# A nanobody against a mycobacterial thioesterase domain

The target is a thioesterase domain-containing protein from Mycobacterium, and the sequence used may be just one domain of it. The binding site combines a helical patch, a loop containing two prolines, and neighboring strands.

Target sequence: MSYEPGPGAYNFAQLSGGSMAEMLDQTATHCGSLATGCPCPTLSMSVTILRAGTAKSYVATGRILKLTKTNAVLGADLDDDSGRRIATITVVSQLITDLGRLG

Starting nanobody: QVQLQESGGGLVQAGGSLRLSCAASGSSSSLNDMGWYRQAPGKLRELVAAINSNGNPYYADSVKGRFTISRDNAKNTVYLQMNSLKAEDTAVYYCNAVDYDGYPYKGYWGQGTQVTVSS

Predicted complex (target, then binder):
Amino acid sequence: MSYEPGPGAYNFAQLSGGSMAEMLDQTATHCGSLATGCPCPTLSMSVTILRAGTAKSYVATGRILKLTKTNAVLGADLDDDSGRRIATITVVSQLITDLGRLG
Amino acid sequence: QVQLQESGGGLVQAGGSLRLSCAASGSSSSLNDMGWYRQAPGKLRELVAAINSNGNPYYADSVKGRFTISRDNAKNTVYLQMNSLKAEDTAVYYCNAVDYDGYPYKGYWGQGTQVTVSS
């Protein structure tokens, strides 16, 4: 899954750690939702920043690490347009299969 | 208890447009993530678009550039503007909302609204 930072990225010359975390979290959780057809809201995440994000564009790649009945453990990697690893994330999400609907 | 009600589905010619709406009602005002999923007969339900409380959208590749998700947080309503519709967009479209107030998170689904694209 490729990703280019939107106009809301605060510093295009250097991505902030918070911007990387948001981008990686969204990539991981949407990868989970695409695979399962269920929302995968984040319970916890761990981001490791390996390099400054100074490129014009990036590729974020999501992964499913584990699915259970109630959770998805997800990951994502952020690479710059030169193929260098910028950051990585692990996410534990809740897997929402049904629940709460009364209609 | 939160209830989601979709509207705006129907029959439309290929290349046409529809706008879906989904209004949340009930006691909760803390809905964080909202989105649209679709399911065609014989297929798995798939994510179409999602939007967080900050207004940051996400789109499946199959709809990017044709569909636009937006939300009105004051009304707890999410919208899906669907342009350049294709036969493969035919499905039941479900609204979803996630309430992050408490653990485990509560997820809500609407009843679905049919979108049919004819050639």

Every structure and outcome here is computed, and none comes from an experiment. Residues are numbered sequentially along each chain, not by an antibody scheme.

In the starting model, the nanobody's framework residues Y37, R45 and W109 meet the target's G37–P39 stretch. Binder L47, N56 and Y58 face the helical patch, which includes target E22, H30 and L34. From CDR3, V98, Y100, Y103 and Y105 cover target P39 to L43, along with Q94 and I96.

Each step makes substitutions in the template, the best design so far, and is compared with it.

## The CDR3 loop

What does G102D do? It scores about level with the template, which stays. Neither the glycine nor the aspartate holds a steady contact with the target, so the added charge seems to have nothing to act on.

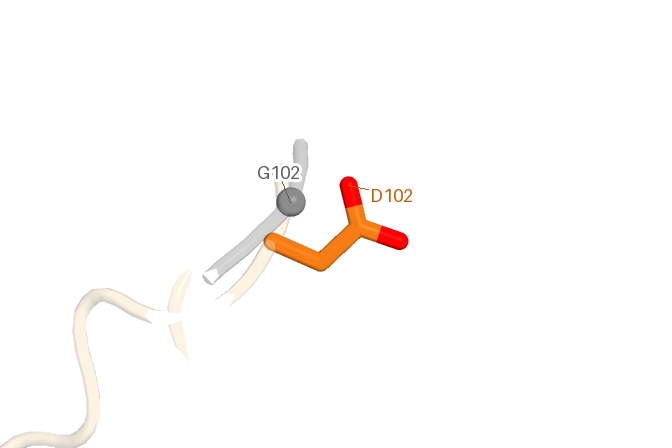
G102D, with no target residue close enough to draw; close-ups show old side chains in gray, new ones in orange and target residues in blue. Only one of the repeated predictions is pictured each time, with dashes for its possible hydrogen bonds; the text goes by what most predictions agree on, which may be fewer bonds.

How does K106P fare? The calculation strongly disfavors it. The lysine only grazes target I96, yet the variant cannot be docked with confidence. Proline restricts the backbone and removes an amide hydrogen, which may disturb the hydrogen bonding of its binder neighbor Y105.

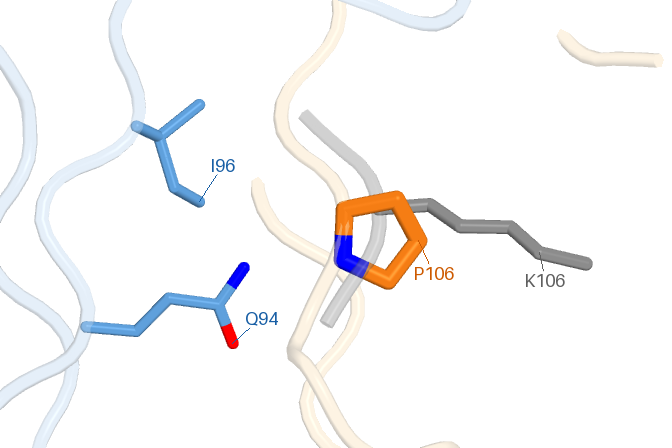
K106P overlaid on the template's pose, near target Q94 and I96.

What about G107D/Y108L? The pair scores far below the template and leaves the binding mode uncertain. Binder G107 lightly touches target I96, while Y108 has no lasting contact. This step alone cannot say which substitution matters.

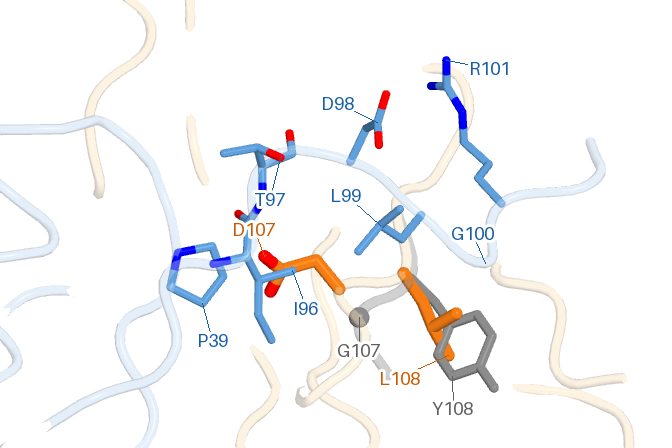
G107D/Y108L overlaid on the template's pose, near target P39 and I96 through R101.

What happens with P104E/Y108F? It is expected to hurt badly, and no reliable complex emerges. Binder P104 only brushes target Q94, so little direct contact is at stake. The proline may help shape the loop, but its role cannot be separated from the change at 108.

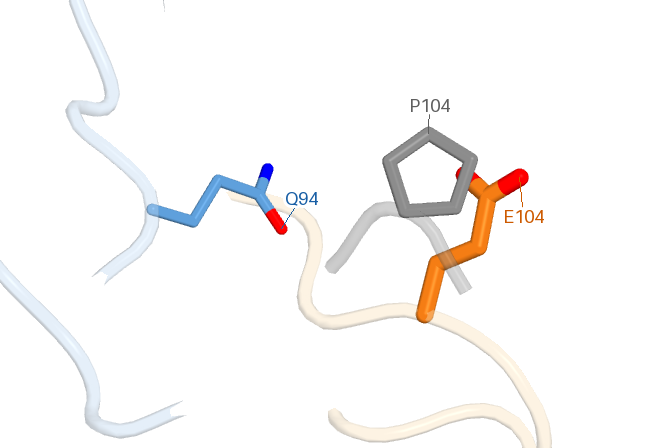
P104E overlaid on the template's pose, beside target Q94.

And Y100V/P104L? This pair is also heavily disfavored, with no dependable placement. Binder Y100 lies against target P41, a surface that the shorter valine might not reach. The loop loses its proline at the same time, so either change could be responsible.

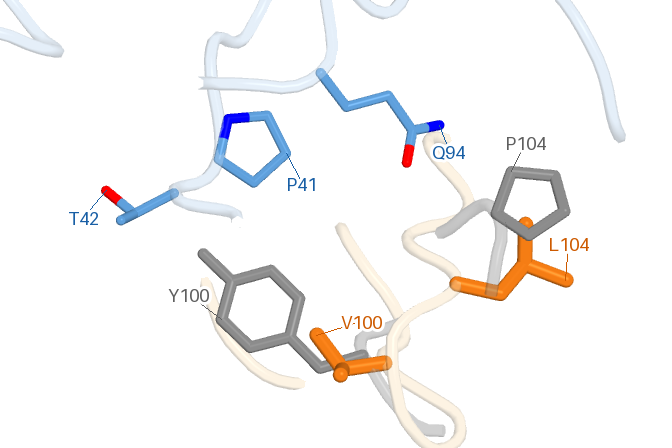
Y100V/P104L overlaid on the template's pose, with target P41, T42 and Q94.

Where does G107R land? Far below the template. The glycine's light touch on target I96 gives way to an unresolved binding mode. Arginine is long and charged, and probably finds too little room beside that nonpolar side chain.

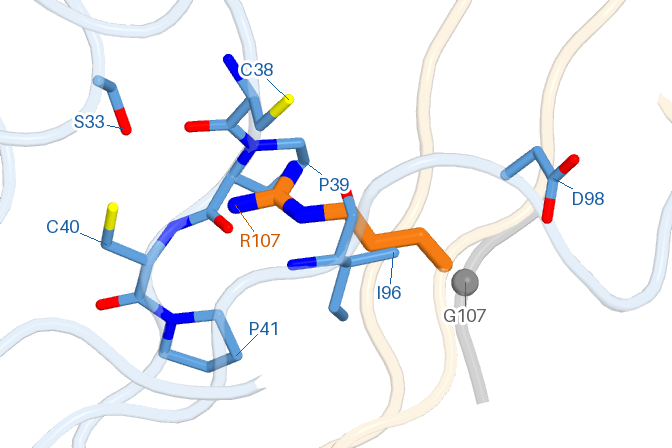
G107R overlaid on the template's pose, among target S33, C38 through P41, I96 and D98.

What comes of V98W/P104A? The calculation disfavors it by a wide margin and cannot settle on a complex. Binder V98 nestles among target P39, P41 and I96, where tryptophan could well be too bulky. Once more, though, binder P104 changes too.

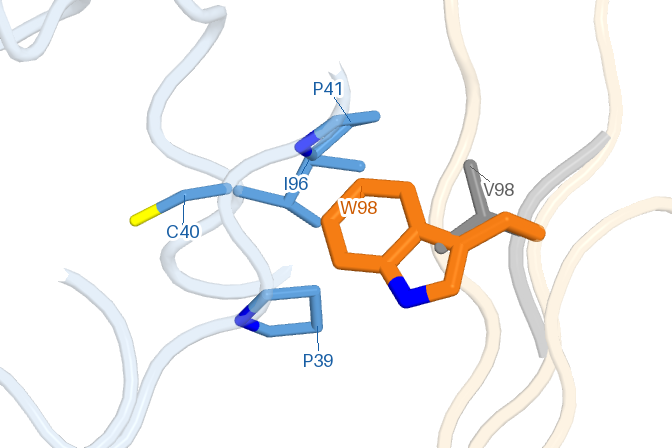
V98W overlaid on the template's pose, with target P39, C40, P41 and I96.

How does Y108W compare? It scores much the same as the template and is not carried forward. Neither ring contacts the target steadily. Elsewhere, binder N96 comes to rest against target P39, while binder N56 loses its hydrogen bond to target E22.

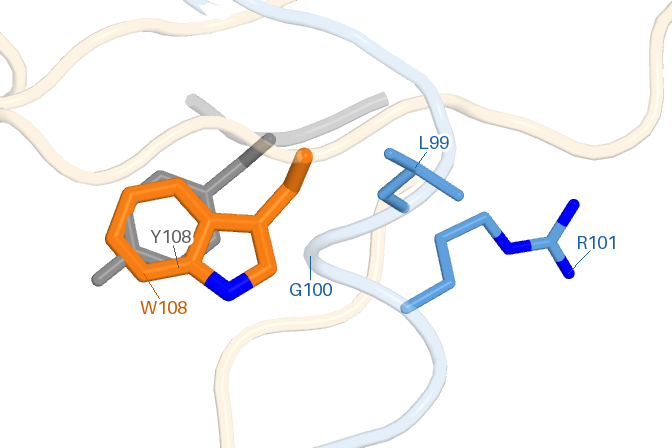
Y108W near target L99, G100 and R101.

What does G107D do alone? It is expected to hurt severely, again leaving no trustworthy pose. The aspartate is therefore enough to account for the earlier G107D/Y108L result. It may crowd target I96, and it would bring a negative charge close to target D98.

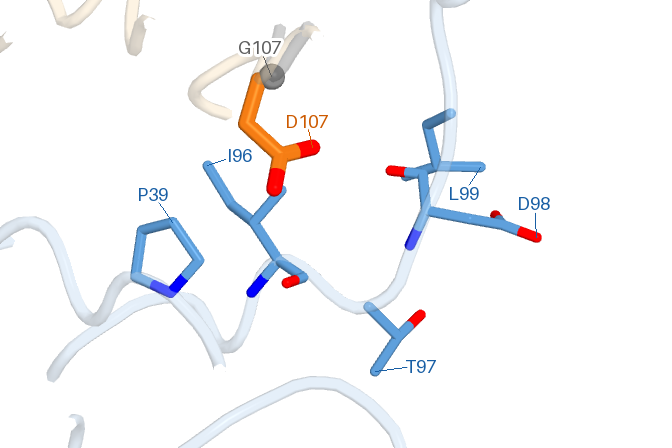
G107D overlaid on the template's pose, near target P39 and I96 through L99.

What of Y103T/G107Y? It scores far lower, and its docking is unreliable. Threonine removes the ring that rests on target L43, while tyrosine adds bulk beside target I96. Both are plausible causes.

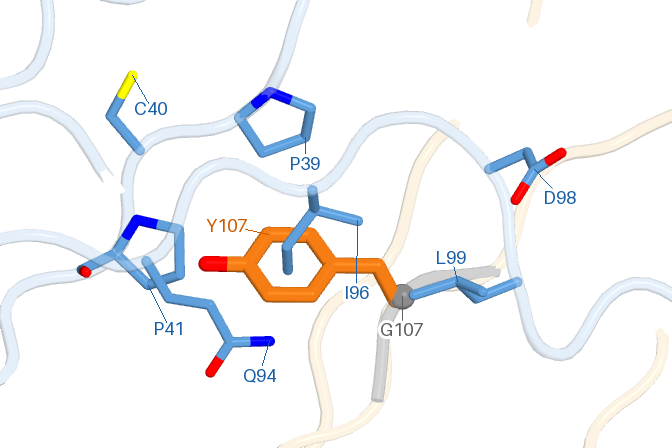
G107Y overlaid on the template's pose, among target P39 through P41, Q94, I96, D98 and L99.

How is Y108H judged? It scores below the template, though less drastically, and the model loses confidence in the complex. Since the tyrosine has no steady partner on the target, the contacts do not explain this. The starting design remains the template.

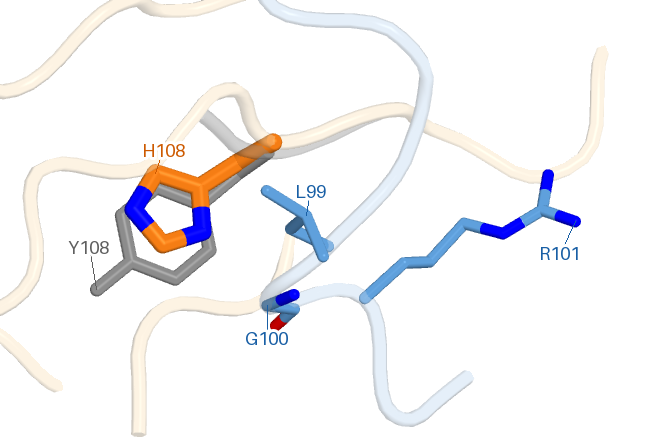
Y108H overlaid on the template's pose, near target L99, G100 and R101.

## The helical patch and its surroundings

What does D33E/Y100R bring, with one change in CDR1 and one in CDR3? The calculation favors it, and it becomes the template. Binder D33 has no steady contact, whereas glutamate, one carbon longer, forms a hydrogen bond with target H30. Meanwhile, the tyrosine's packing against target P41 is replaced by arginine's glancing contact with P41 and T42. The new bond is an attractive explanation, but neither substitution is tested alone.

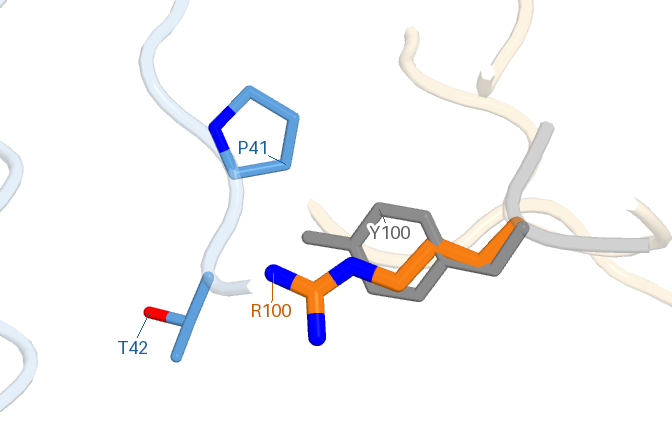
Y100R beside target P41 and T42.

What is the effect of Y58F in CDR2? It scores above the template and is carried forward. The ring keeps its contacts with target M1 and H30 and adds L34. Shedding the hydroxyl probably lets it settle more closely against this largely nonpolar surface.

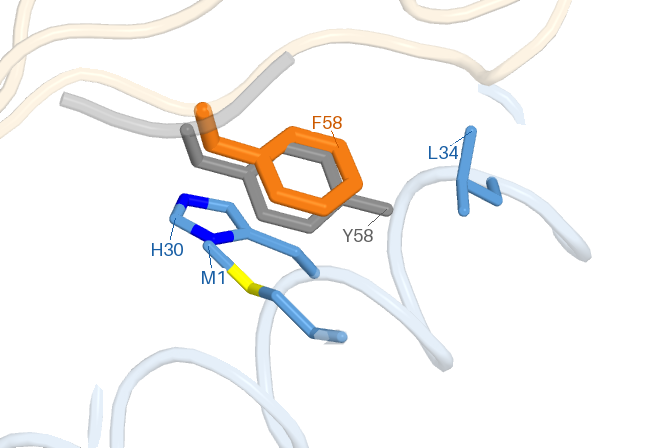
Y58F with target M1, H30 and L34.

And S30I in CDR1? It is expected to make little difference, so the template stands. Neither serine nor isoleucine engages the target steadily. Binder Y105 does gain packing against target T42, without an evident benefit.

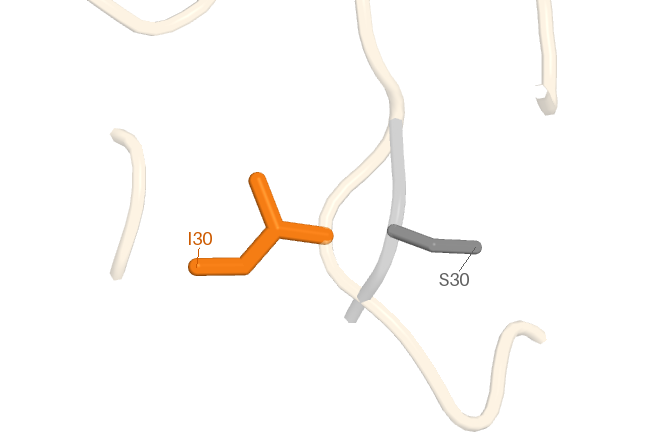
S30I, with no target residue near enough to be drawn.

## Across the strand and helix contacts

How does R100S/Y105E turn out? It is strongly disfavored and yields no credible complex. In the template, binder R100 merely skims target T42. Y105, by contrast, lies against target P41, L43 and Q94, hydrogen-bonds to the T42 backbone, and uses its own backbone to bond with Q94. Replacing that ring with a charged group is the likelier cause, although the pair does not isolate it.

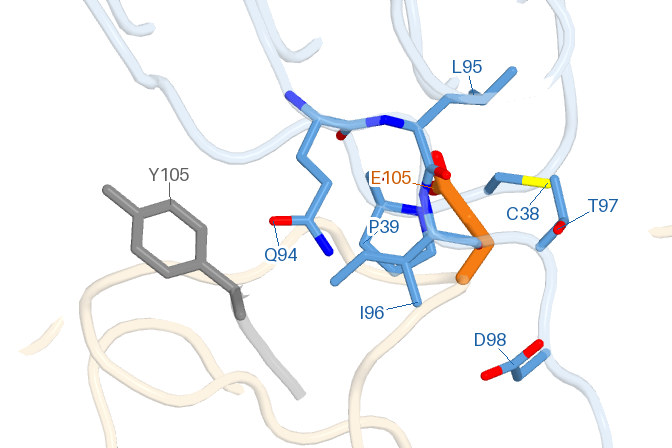
Y105E overlaid on the template's pose, near target C38, P39 and Q94 through D98.

What follows from E33Y/F58Y? The pair scores far below the template, with the binding mode left in doubt. It removes the glutamate that bonds to target H30 and restores the hydroxyl near target M1 and L34. Earlier templates dock with tyrosine at binder position 58, so suspicion falls mainly on the bulky ring at 33, though that remains an inference.

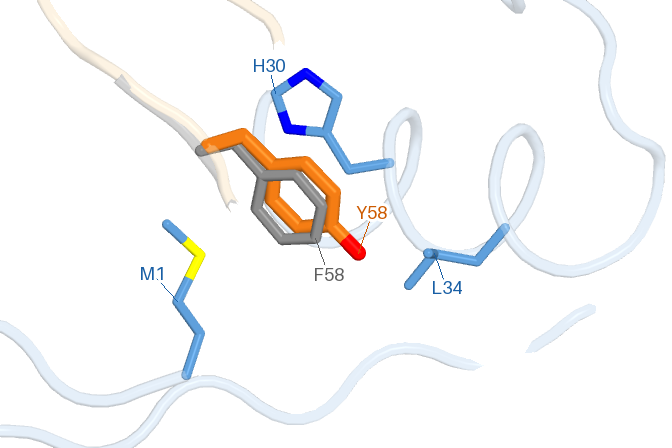
F58Y overlaid on the template's pose, with target M1, H30 and L34.

What does G107A do? It is expected to help, and it becomes the template. Alanine sits firmly against target I96, which glycine only grazes. Binder E33 also gains packing against target H30, while binder Y37 loses target P39 and binder V98 loses target I96. Read alongside the aspartate, arginine and tyrosine variants, this suggests a small nonpolar gap with room for a methyl group.

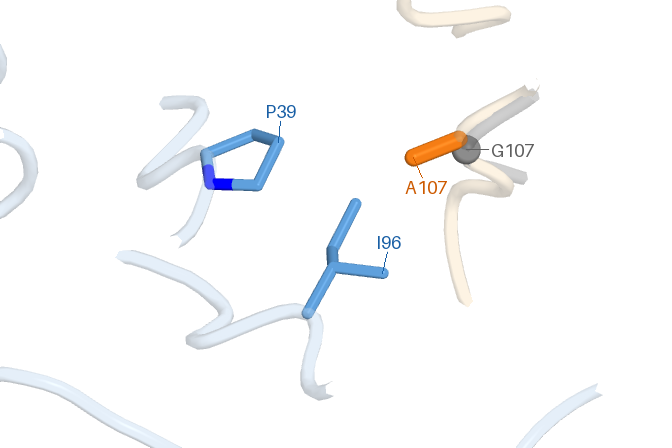
G107A beside target P39 and I96.

## What this target wants

The best design overall carries D33E/Y58F/Y100R/G107A. It scores far above the start, and its interface is predicted with confidence.

Final nanobody: QVQLQESGGGLVQAGGSLRLSCAASGSSSSLNEMGWYRQAPGKLRELVAAINSNGNPFYADSVKGRFTISRDNAKNTVYLQMNSLKAEDTAVYYCNAVDRDGYPYKAYWGQGTQVTVSS

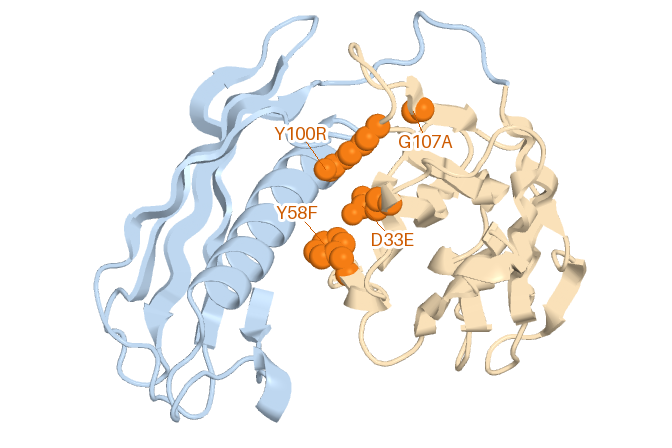
The final complex, with the target in pale blue, the binder in pale orange and the side chains that differ from the start as orange spheres.

At the helical patch, the predictions favor a binder with phenylalanine at 58, covering target M1, H30 and L34, and glutamate at 33, reaching H30. Binder L47 adds nonpolar contact, while N52 and N56 hydrogen-bond to target E22.

Along the target's loop, the model rests on binder Y37 against G37 and C38, W109 against P39, and the compact V98 against P39 and P41. Binder R45 bonds to the target's G37 backbone and forms a salt bridge with target D98. These framework residues and the two asparagines are never varied, so their importance is inferred from contacts alone.

At the strands and nearby, the predictions favor keeping the binder's aromatic Y103 and Y105 against target L43, and placing a small alanine at 107 against target I96. They argue against large or charged residues at 107, proline at 106 and histidine at 108. Replacing V98, Y103, P104 or Y105, or putting tyrosine at 33, also looks risky, though that evidence comes only from paired substitutions. Changes at binder positions 30 and 102, which lie away from the target, bring no predicted gain.